# Refining a minibinder against a Xanthomonadaceae glutaredoxin

The target is a glutaredoxin from Xanthomonadaceae, possibly one domain of a longer protein. The binding site consists mostly of loops, with some helical residues, and mixes aromatic and aliphatic side chains with acidic ones.

Target sequence: MDEAELAISHSTPGQRFDGATQAPACAVAPAPKPQAITTDPRAVEFVHGIVRDKPVVLFALEWCEFCWAVRKFFARMAIPYESVDLDSVRYQADDMGLKIRDVLRHDFKAPTIPQVFIGGERVGGSTELFDAMRSGALRKRLDELGVPYDRAQQLDPYTLLPGWVHPRESA

Starting minibinder, 64 residues: QLPFPLPPGFFDSEERFFRRLREYLGERRFRRLFRRFYAHPSRRNRRRFYEFFRRNPRALYFYQ

Predicted structure:
Amino acid sequence: MDEAELAISHSTPGQRFDGATQAPACAVAPAPKPQAITTDPRAVEFVHGIVRDKPVVLFALEWCEFCWAVRKFFARMAIPYESVDLDSVRYQADDMGLKIRDVLRHDFKAPTIPQVFIGGERVGGSTELFDAMRSGALRKRLDELGVPYDRAQQLDPYTLLPGWVHPRESA
Amino acid sequence: QLPFPLPPGFFDSEERFFRRLREYLGERRFRRLFRRFYAHPSRRNRRRFYEFFRRNPRALYFYQ
């Protein structure tokens, strides 16, 4: 059913959905290169504004299993959040989604997706978020911000990843 | 190594879309992309994936 090659461990950073690895040597016609658009002022204003103004922000992709896990985690914990789905039609015009991703990469040193911001500060991707939940740091930060969540929920967030992505022998 | 603009007929059917995607990405990248998609194998998810990129082909940039 699922292939063993689909078991992606947390020790494989940089092989996430954002495609950080480049292989331009065989291009017959050059793919449109993402411009280095980290200076687009509308995208800069958007990113800095939303992370400042919303207590919990998720930058995500529609077809990303780690993003699905983070969304499921927020739902199970009843944590309200703002979702910025970079590949959605909302961000298609003028390549705004790609421009937002460049701002994350350049201004926030956030090269991968998903990325979570809480109280205007970057938590990181799914690993950093789930580790913060396990350690209690996430609950403490949400309490400091007055963000509601299900206090009775004792979920281990790593159980929300598909089993084929993370073999269960590691906690 | 997807060509942009995509060739004519790229989205004529689910079958052609996935076949062409495999041809352009190569086996390694195709398996990586489809591994994530096939985490929940269903005909509905296959169709939703196809329709998503048919409506927004430039979104493929996020996944190569």
């Amino acid at each position: 059913m699922d292939e063993a090659e689909l078991a992606i461990s947390h020790s494989t950073p940089g092989q996430r959905f954002d495609g950080a690895t480049q292989a331009p040597a065989c291009a017959v016609a050059p793919a449109p290169k993402p411009q280095a658009i980290t200076t687009d002022p509308r995208a800069v204003e958007f990113v800095h504004g939303i992370v400042r103004d919303k207590p919990v922000v998720l930058f995500a992709l529609e077809w990303c299993e780690f993003c699905w896990a983070v969304r499921k985690f927020f739902a199970r914990m009843a944590i309200p959040y703002e979702s910025v789905d970079l590949d959605s039609v909302r961000y298609q015009a003028d390549d705004m989604g790609l421009k937002i991703r460049d701002v994350l990469r350049h201004d926030f040193k956030a090269p991968t997706i998903p990325q979570v911001f809480i109280g205007g500060e970057r938590v990181g991707g799914s690993t950093e978020l789930f580790d913060a939940m396990r350690s209690g740091a996430l609950r403490k930060r949400l309490d400091e911000l007055g963000v509601p969540y299900d206090r009775a929920q004792q979920l281990d967030p790593y159980t929300l990843l598909p089993g084929w992505v993370h073999p269960r022998e590691s906690a | 190594q997807l060509p942009f603009p995509l060739p004519p007929g790229f989205f004529d059917s689910e079958e052609r879309f996935f076949r062409r995607l495999r041809e352009y990405l190569g086996e390694r990248r195709f398996r990586r992309l489809f591994r994530r998609f096939y985490a929940h194998p269903s005909r509905r998810n296959r169709r939703r994936f196809y329709e998503f990129f048919r409506r927004n082909p430039r979104a493929l940039y996020f996944y190569q």

At the outset, binder Phe37, Arg48, Phe49, Phe52, Phe53 and Tyr63 gather around target Trp63, while binder Phe62 rests against target Leu61, Leu86 and Leu98. All structures and binding outcomes here are computed, not measured. Each round mutates the parent, meaning the best design so far.

1. With P41N+R55H, predicted binding drops sharply. In the parent, loop residue Pro41 has no lasting target contact, and Arg55 in helix 4 only grazes target Gln92. The variant cannot be placed reliably on the target. These sparse contacts do not explain why, though losing proline may loosen the loop.

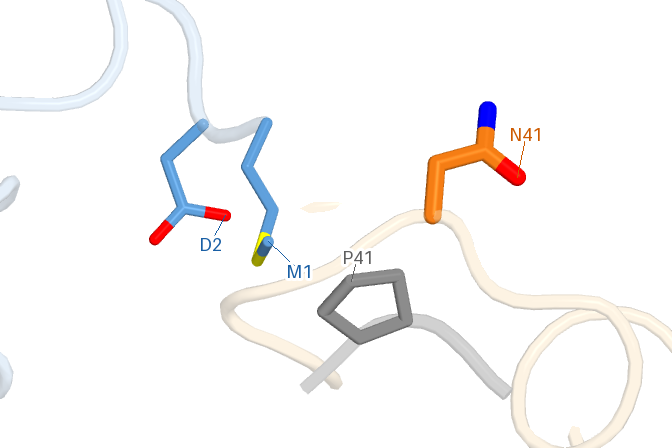
P41N overlaid on the parent's pose near target Met1 and Asp2, with the old side chain gray, the new one orange and target residues blue. These views use one predicted model apiece and draw its polar contacts as dashes; the text counts only contacts that most of the models share.

2. The R36F variant is predicted to be the stronger binder and becomes the parent. Arg36 in helix 3 lay against target Glu65, whereas phenylalanine meets target Trp63 and Trp68, whose rings probably suit an aromatic partner. As the pose shifts, binder Asn56 gains a hydrogen bond to target Gln92, and binder Tyr63 loses its bond to the target Glu62 backbone.

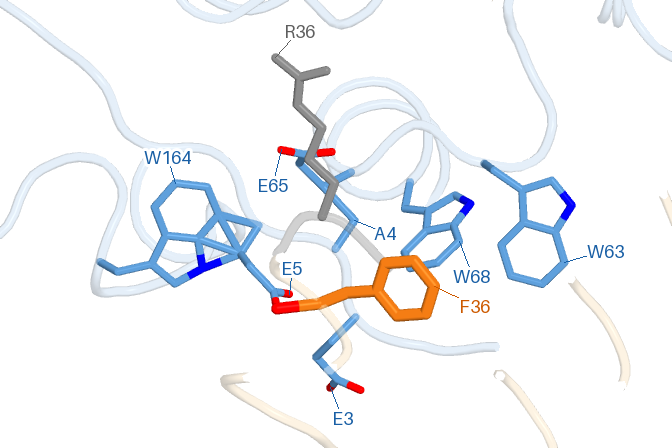
R36F with target Trp63, Glu65, Trp68 and Trp164.

3. Relative to the parent, F49M gives an equivalent binder in the model and is not kept. Both side chains at this helix 4 position touch target Trp63, so flexible, nonpolar methionine seems an adequate substitute in this parent.

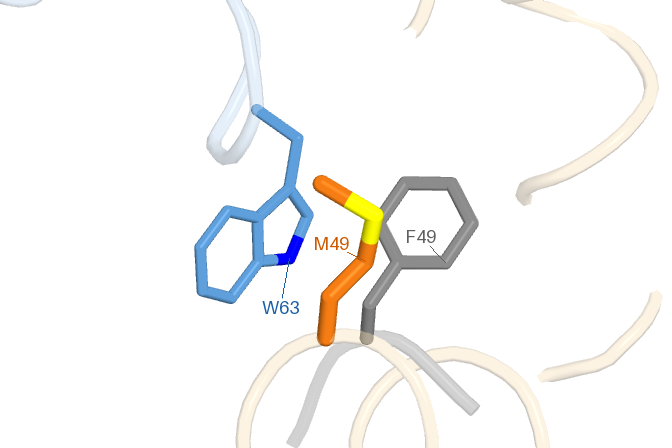
F49M beside target Trp63.

4. Under A39P, predicted affinity falls steeply. Binder Ala39 only brushes target Trp164, yet the variant has no dependable binding mode. Proline lacks the amide hydrogen needed for helical hydrogen bonding and may distort helix 3, which also carries Phe36.

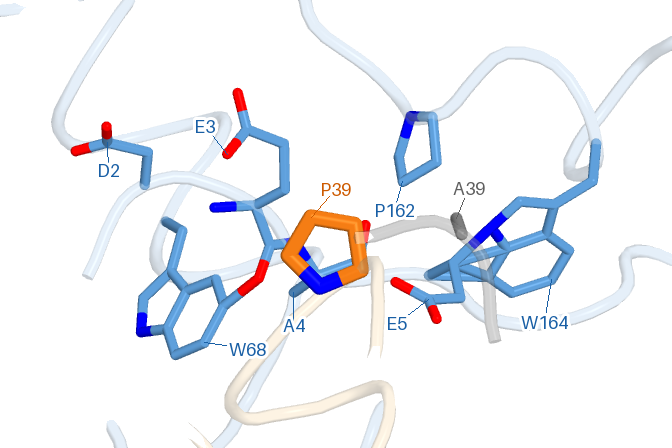
A39P overlaid on the parent's pose near target Trp68, Pro162 and Trp164.

5. With F52L+Y61F, binding drops greatly, per the model. Binder Phe52 in helix 4 had contacted target Glu62, Trp63 and Asp87, and binder Tyr61 in helix 5 had touched target Leu98. One mutation removes a ring and the other a hydroxyl, but the resulting pose is uncertain and neither can be blamed alone.

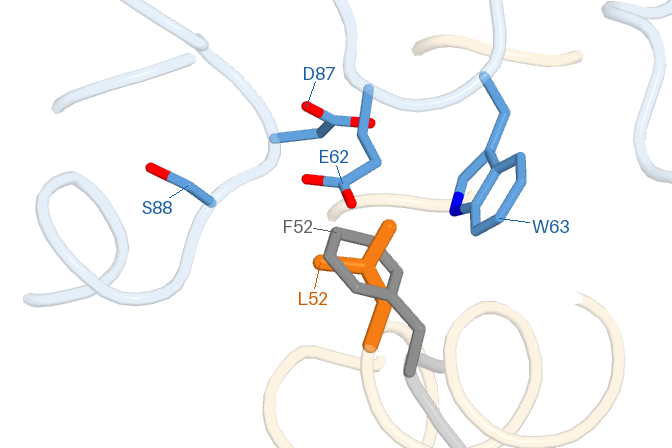
F52L with target Glu62, Trp63, Asp87 and Ser88.

6. The F36R+H40R variant is predicted to be much the weaker binder. It gives up the contacts of binder Phe36 with target Trp63 and Trp68, alters a loop residue that had no steady partner, and finds no convincing placement. Losing the ring is a plausible cause given round 2, although Arg40 may contribute.

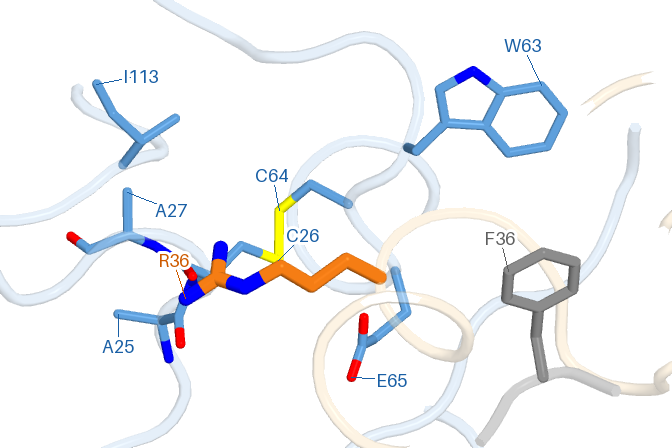
F36R overlaid on the parent's pose near target Trp63, Cys64 and Glu65.

7. Compared with the parent, F62Y yields about the same predicted binding and is set aside. In helix 5, tyrosine keeps the contacts with target Leu61, Leu86, Asp87, Gly97 and Leu98 and adds hydrogen bonds to the Leu86 and Leu98 backbones. The cost of burying a hydroxyl may offset these, as may the lost bond between binder Asn56 and target Gln92.

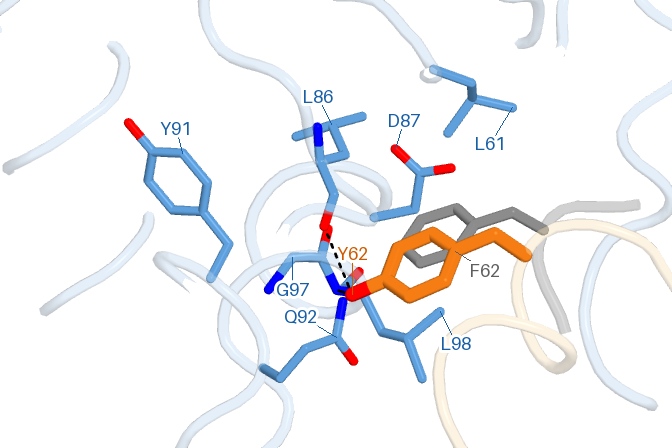
F62Y among target Leu61, Leu86, Asp87, Gly97 and Leu98.

8. Under F37L, computed affinity holds steady, and the parent stays. Binder Phe37 in helix 3 touched target Trp63 in the starting design, but it has no persistent contact in the parent, and leucine makes none either. The ring therefore seems dispensable. Binder Tyr63 regains its bond to the target Glu62 backbone without evident benefit.

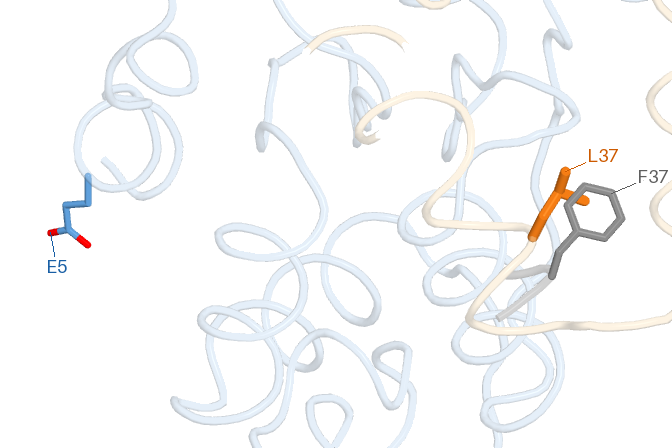
F37L near target Glu5.

9. With R28Y+F53I, modelled binding drops. Binder Arg28 in helix 2 had no stable contact, and tyrosine merely skims target Phe17 and Asp18. In helix 4, isoleucine loses the contact Phe53 made with target Trp63, and binder Tyr63 stops packing against target Asp87. Thinner packing is a likely cause, but the mutations are not tested separately.

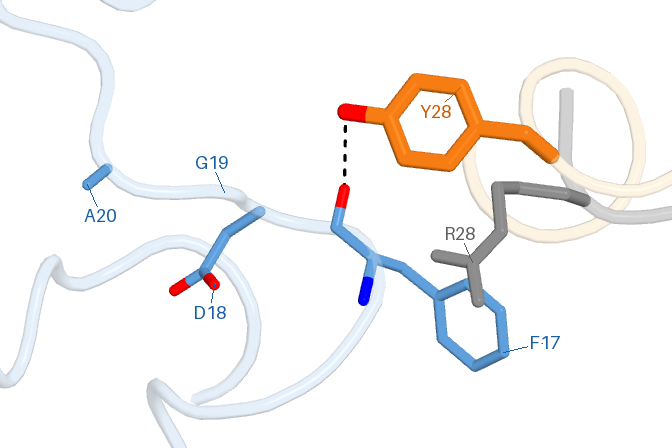
R28Y near target Phe17, Asp18, Gly19 and Ala20.

10. The H40K variant is the stronger binder by prediction and becomes the parent, with R36F retained. Neither side chain at this loop position steadily touches the target, so direct contacts do not explain the gain. In the shifted pose, binder Arg58 settles against target Asp95, while binder Asn56 loses its hydrogen bonds to target Gln92 and the Asp87 backbone.

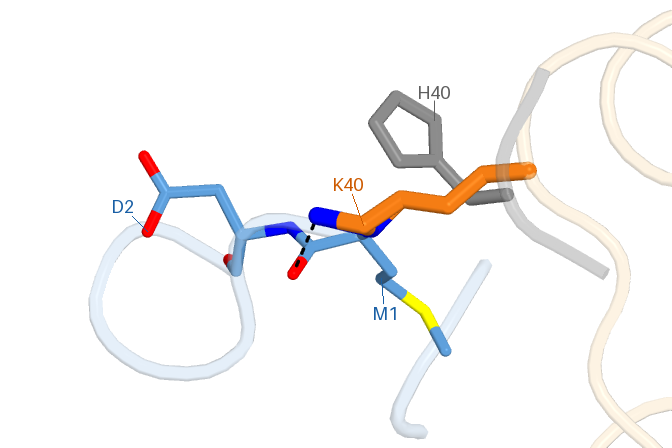
H40K near target Met1 and Asp2, with the old binder overlaid on the new pose.

11. Relative to the parent, R35A+F62V makes a comparable binder in the model and is not adopted. Ala35 in helix 3 still touches target Trp164. Binder Val62 loses target Asp87 and Gly97 but keeps Leu61, Leu86, Leu98 and Arg101, and binder Arg58 slips off target Asp95. New hydrogen bonds from the backbones of binder Val62 and Gln64 to target Arg101 may compensate.

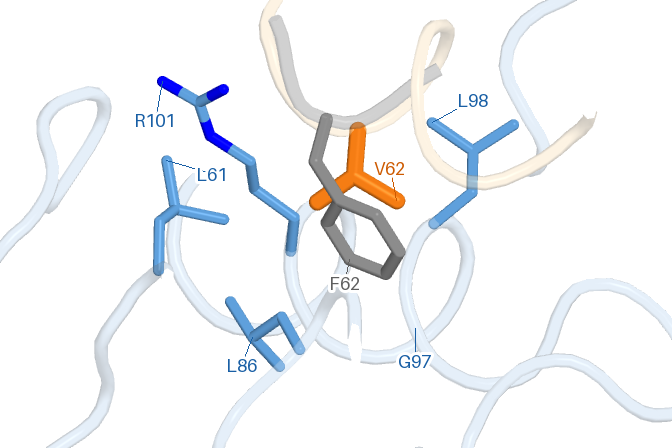
F62V among target Leu61, Leu86, Leu98 and Arg101, with the old binder overlaid on the new pose.

12. Under F49M, now made in the parent carrying Lys40, predicted affinity goes down. Methionine still reaches target Trp63, but binder Arg58 loses its packing against target Asp95. The same mutation was neutral in round 3, which suggests that tolerance depends on the surrounding sequence and pose.

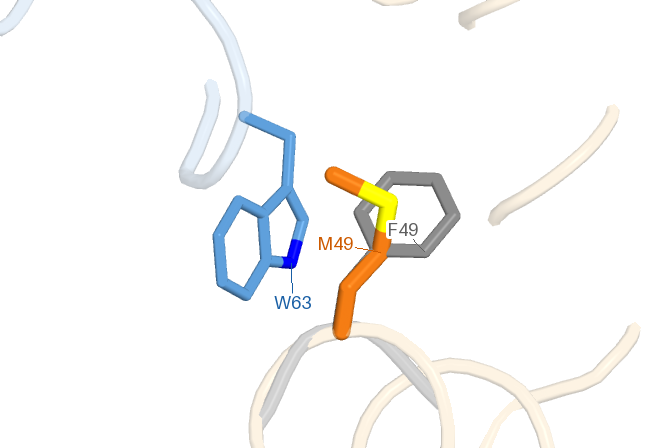
F49M beside target Trp63, with the old binder overlaid on the new pose.

13. With N45Y+F49M, computed binding drops heavily. Binder Asn45 in helix 4 only grazed target Trp63, whereas tyrosine lies against target Trp68, and binder Met49 stays on target Trp63. The loss exceeds that of F49M alone, so tyrosine appears harmful in this combination despite its new contact, perhaps through its bulk.

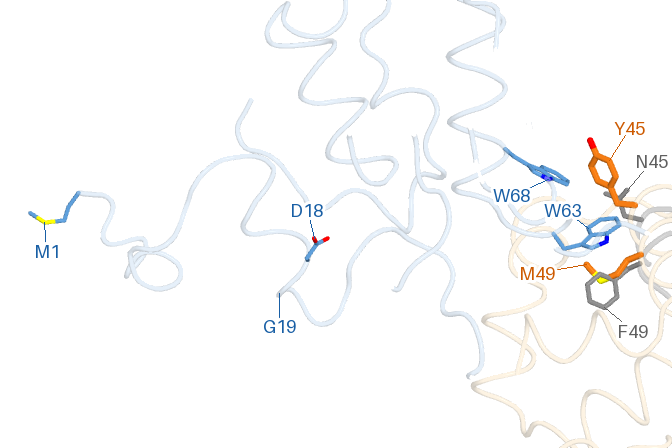
N45Y+F49M with target residues including Trp63 and Trp68.

14. The R48E variant is expected to bind far more weakly. Position 48 in helix 4 still touches target Trp63, but the binder adopts a different pose. Arg48 formed a salt bridge with target Glu62 in the starting design, so glutamate here is probably repelled by the acidic surroundings.

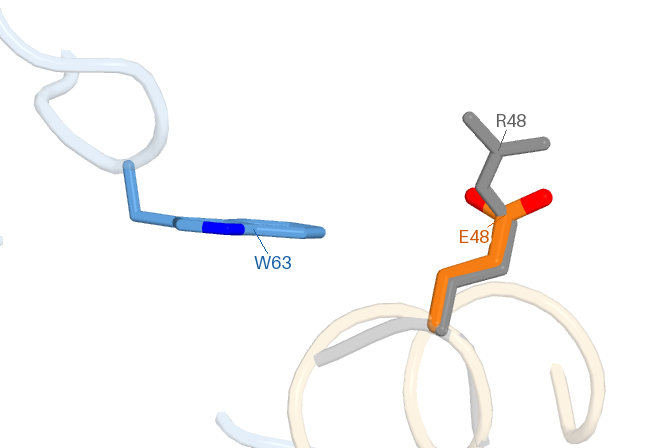
R48E beside target Trp63, with the old binder overlaid on the new pose.

15. Against the parent, F52H+F62L makes a better predicted binder, and both mutations are carried forward. Binder His52 retains the contacts with target Glu62, Trp63 and Asp87 and adds hydrogen bonds to both acids and the Asp87 backbone. A polar ring plausibly suits this acidic edge. Binder Leu62 loses target Gly97 but keeps the leucine patch, and its backbone bonds to target Arg101. Elsewhere, the backbones of binder Phe36 and Arg55 bond to target Glu65 and Gln92 respectively, binder Asn45 meets target Trp63, and binder Tyr61 leaves target Leu98. The gain cannot be assigned to either mutation alone.

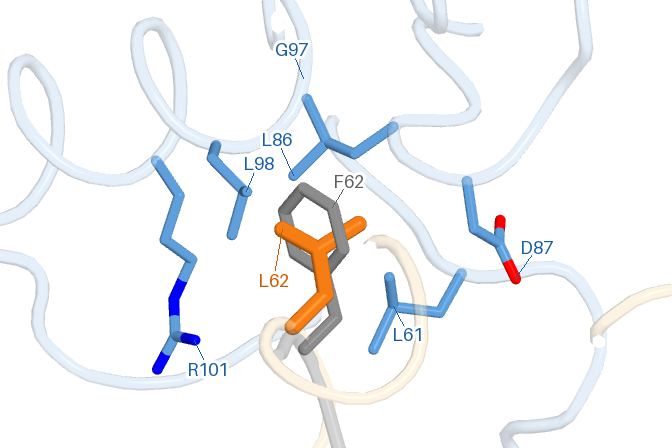
F62L among target Leu61, Leu86, Leu98 and Arg101, with the old binder overlaid on the new pose.

16. Under L25H+R55K, modelled affinity goes down. Binder Lys55 preserves the backbone hydrogen bond to target Gln92, and position 25 in helix 1 has no regular target contact before or after. The contacts leave the loss unexplained, though histidine might disturb the binder's own packing.

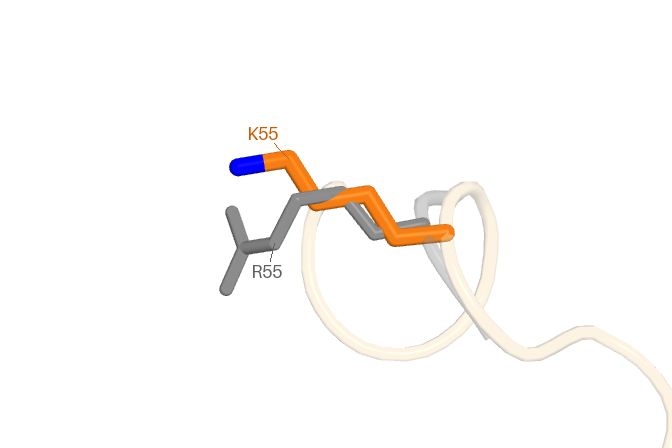
R55K, with no target residue close enough to be drawn.

17. With R58H, predicted binding drops sharply. Arg58 in helix 5 had rested against target Asp95 and formed a salt bridge with it, and the variant has no trustworthy pose. Histidine is shorter and mostly uncharged, so it probably cannot sustain that pairing.

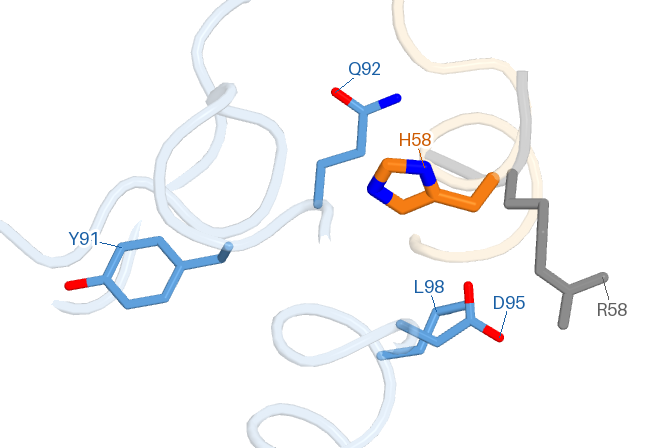
R58H overlaid on the parent's pose near target Tyr91, Gln92, Asp95 and Leu98.

The best design comes from round 15 and carries R36F+H40K+F52H+F62L. It is predicted to bind far better than the starting design, with a confidently modelled interface.

Final sequence: QLPFPLPPGFFDSEERFFRRLREYLGERRFRRLFRFFYAKPSRRNRRRFYEHFRRNPRALYLYQ

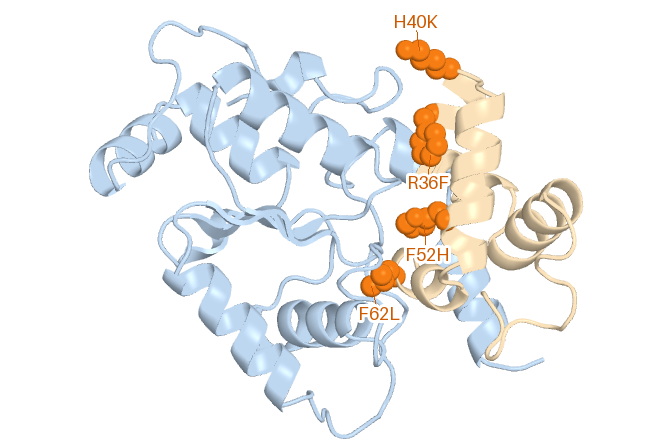
The final complex, with the target pale blue, the binder pale orange and side chains that differ from the start as orange spheres.

The predictions favor aromatic packing around target Trp63, supplied by binder Phe49, Phe53, Tyr63 and Phe36, the last of which also reaches target Trp68. The target's acids are best matched by positive or hydrogen-bonding binder residues: Arg48 for Glu62, Arg58 for Asp95, and His52, favored together with Leu62, for Glu62 and Asp87. Binder position 62 suits a largely nonpolar side chain against the target's leucines, but it need not be aromatic. Lysine is preferred to histidine at binder position 40, for no clear contact reason.

The predictions argue against proline at binder position 39, negative charge at 48, histidine at 58 and, once Lys40 is present, methionine at 49, especially with tyrosine at 45. They also show that an added contact does not guarantee a gain, and that residues with little direct contact can still matter.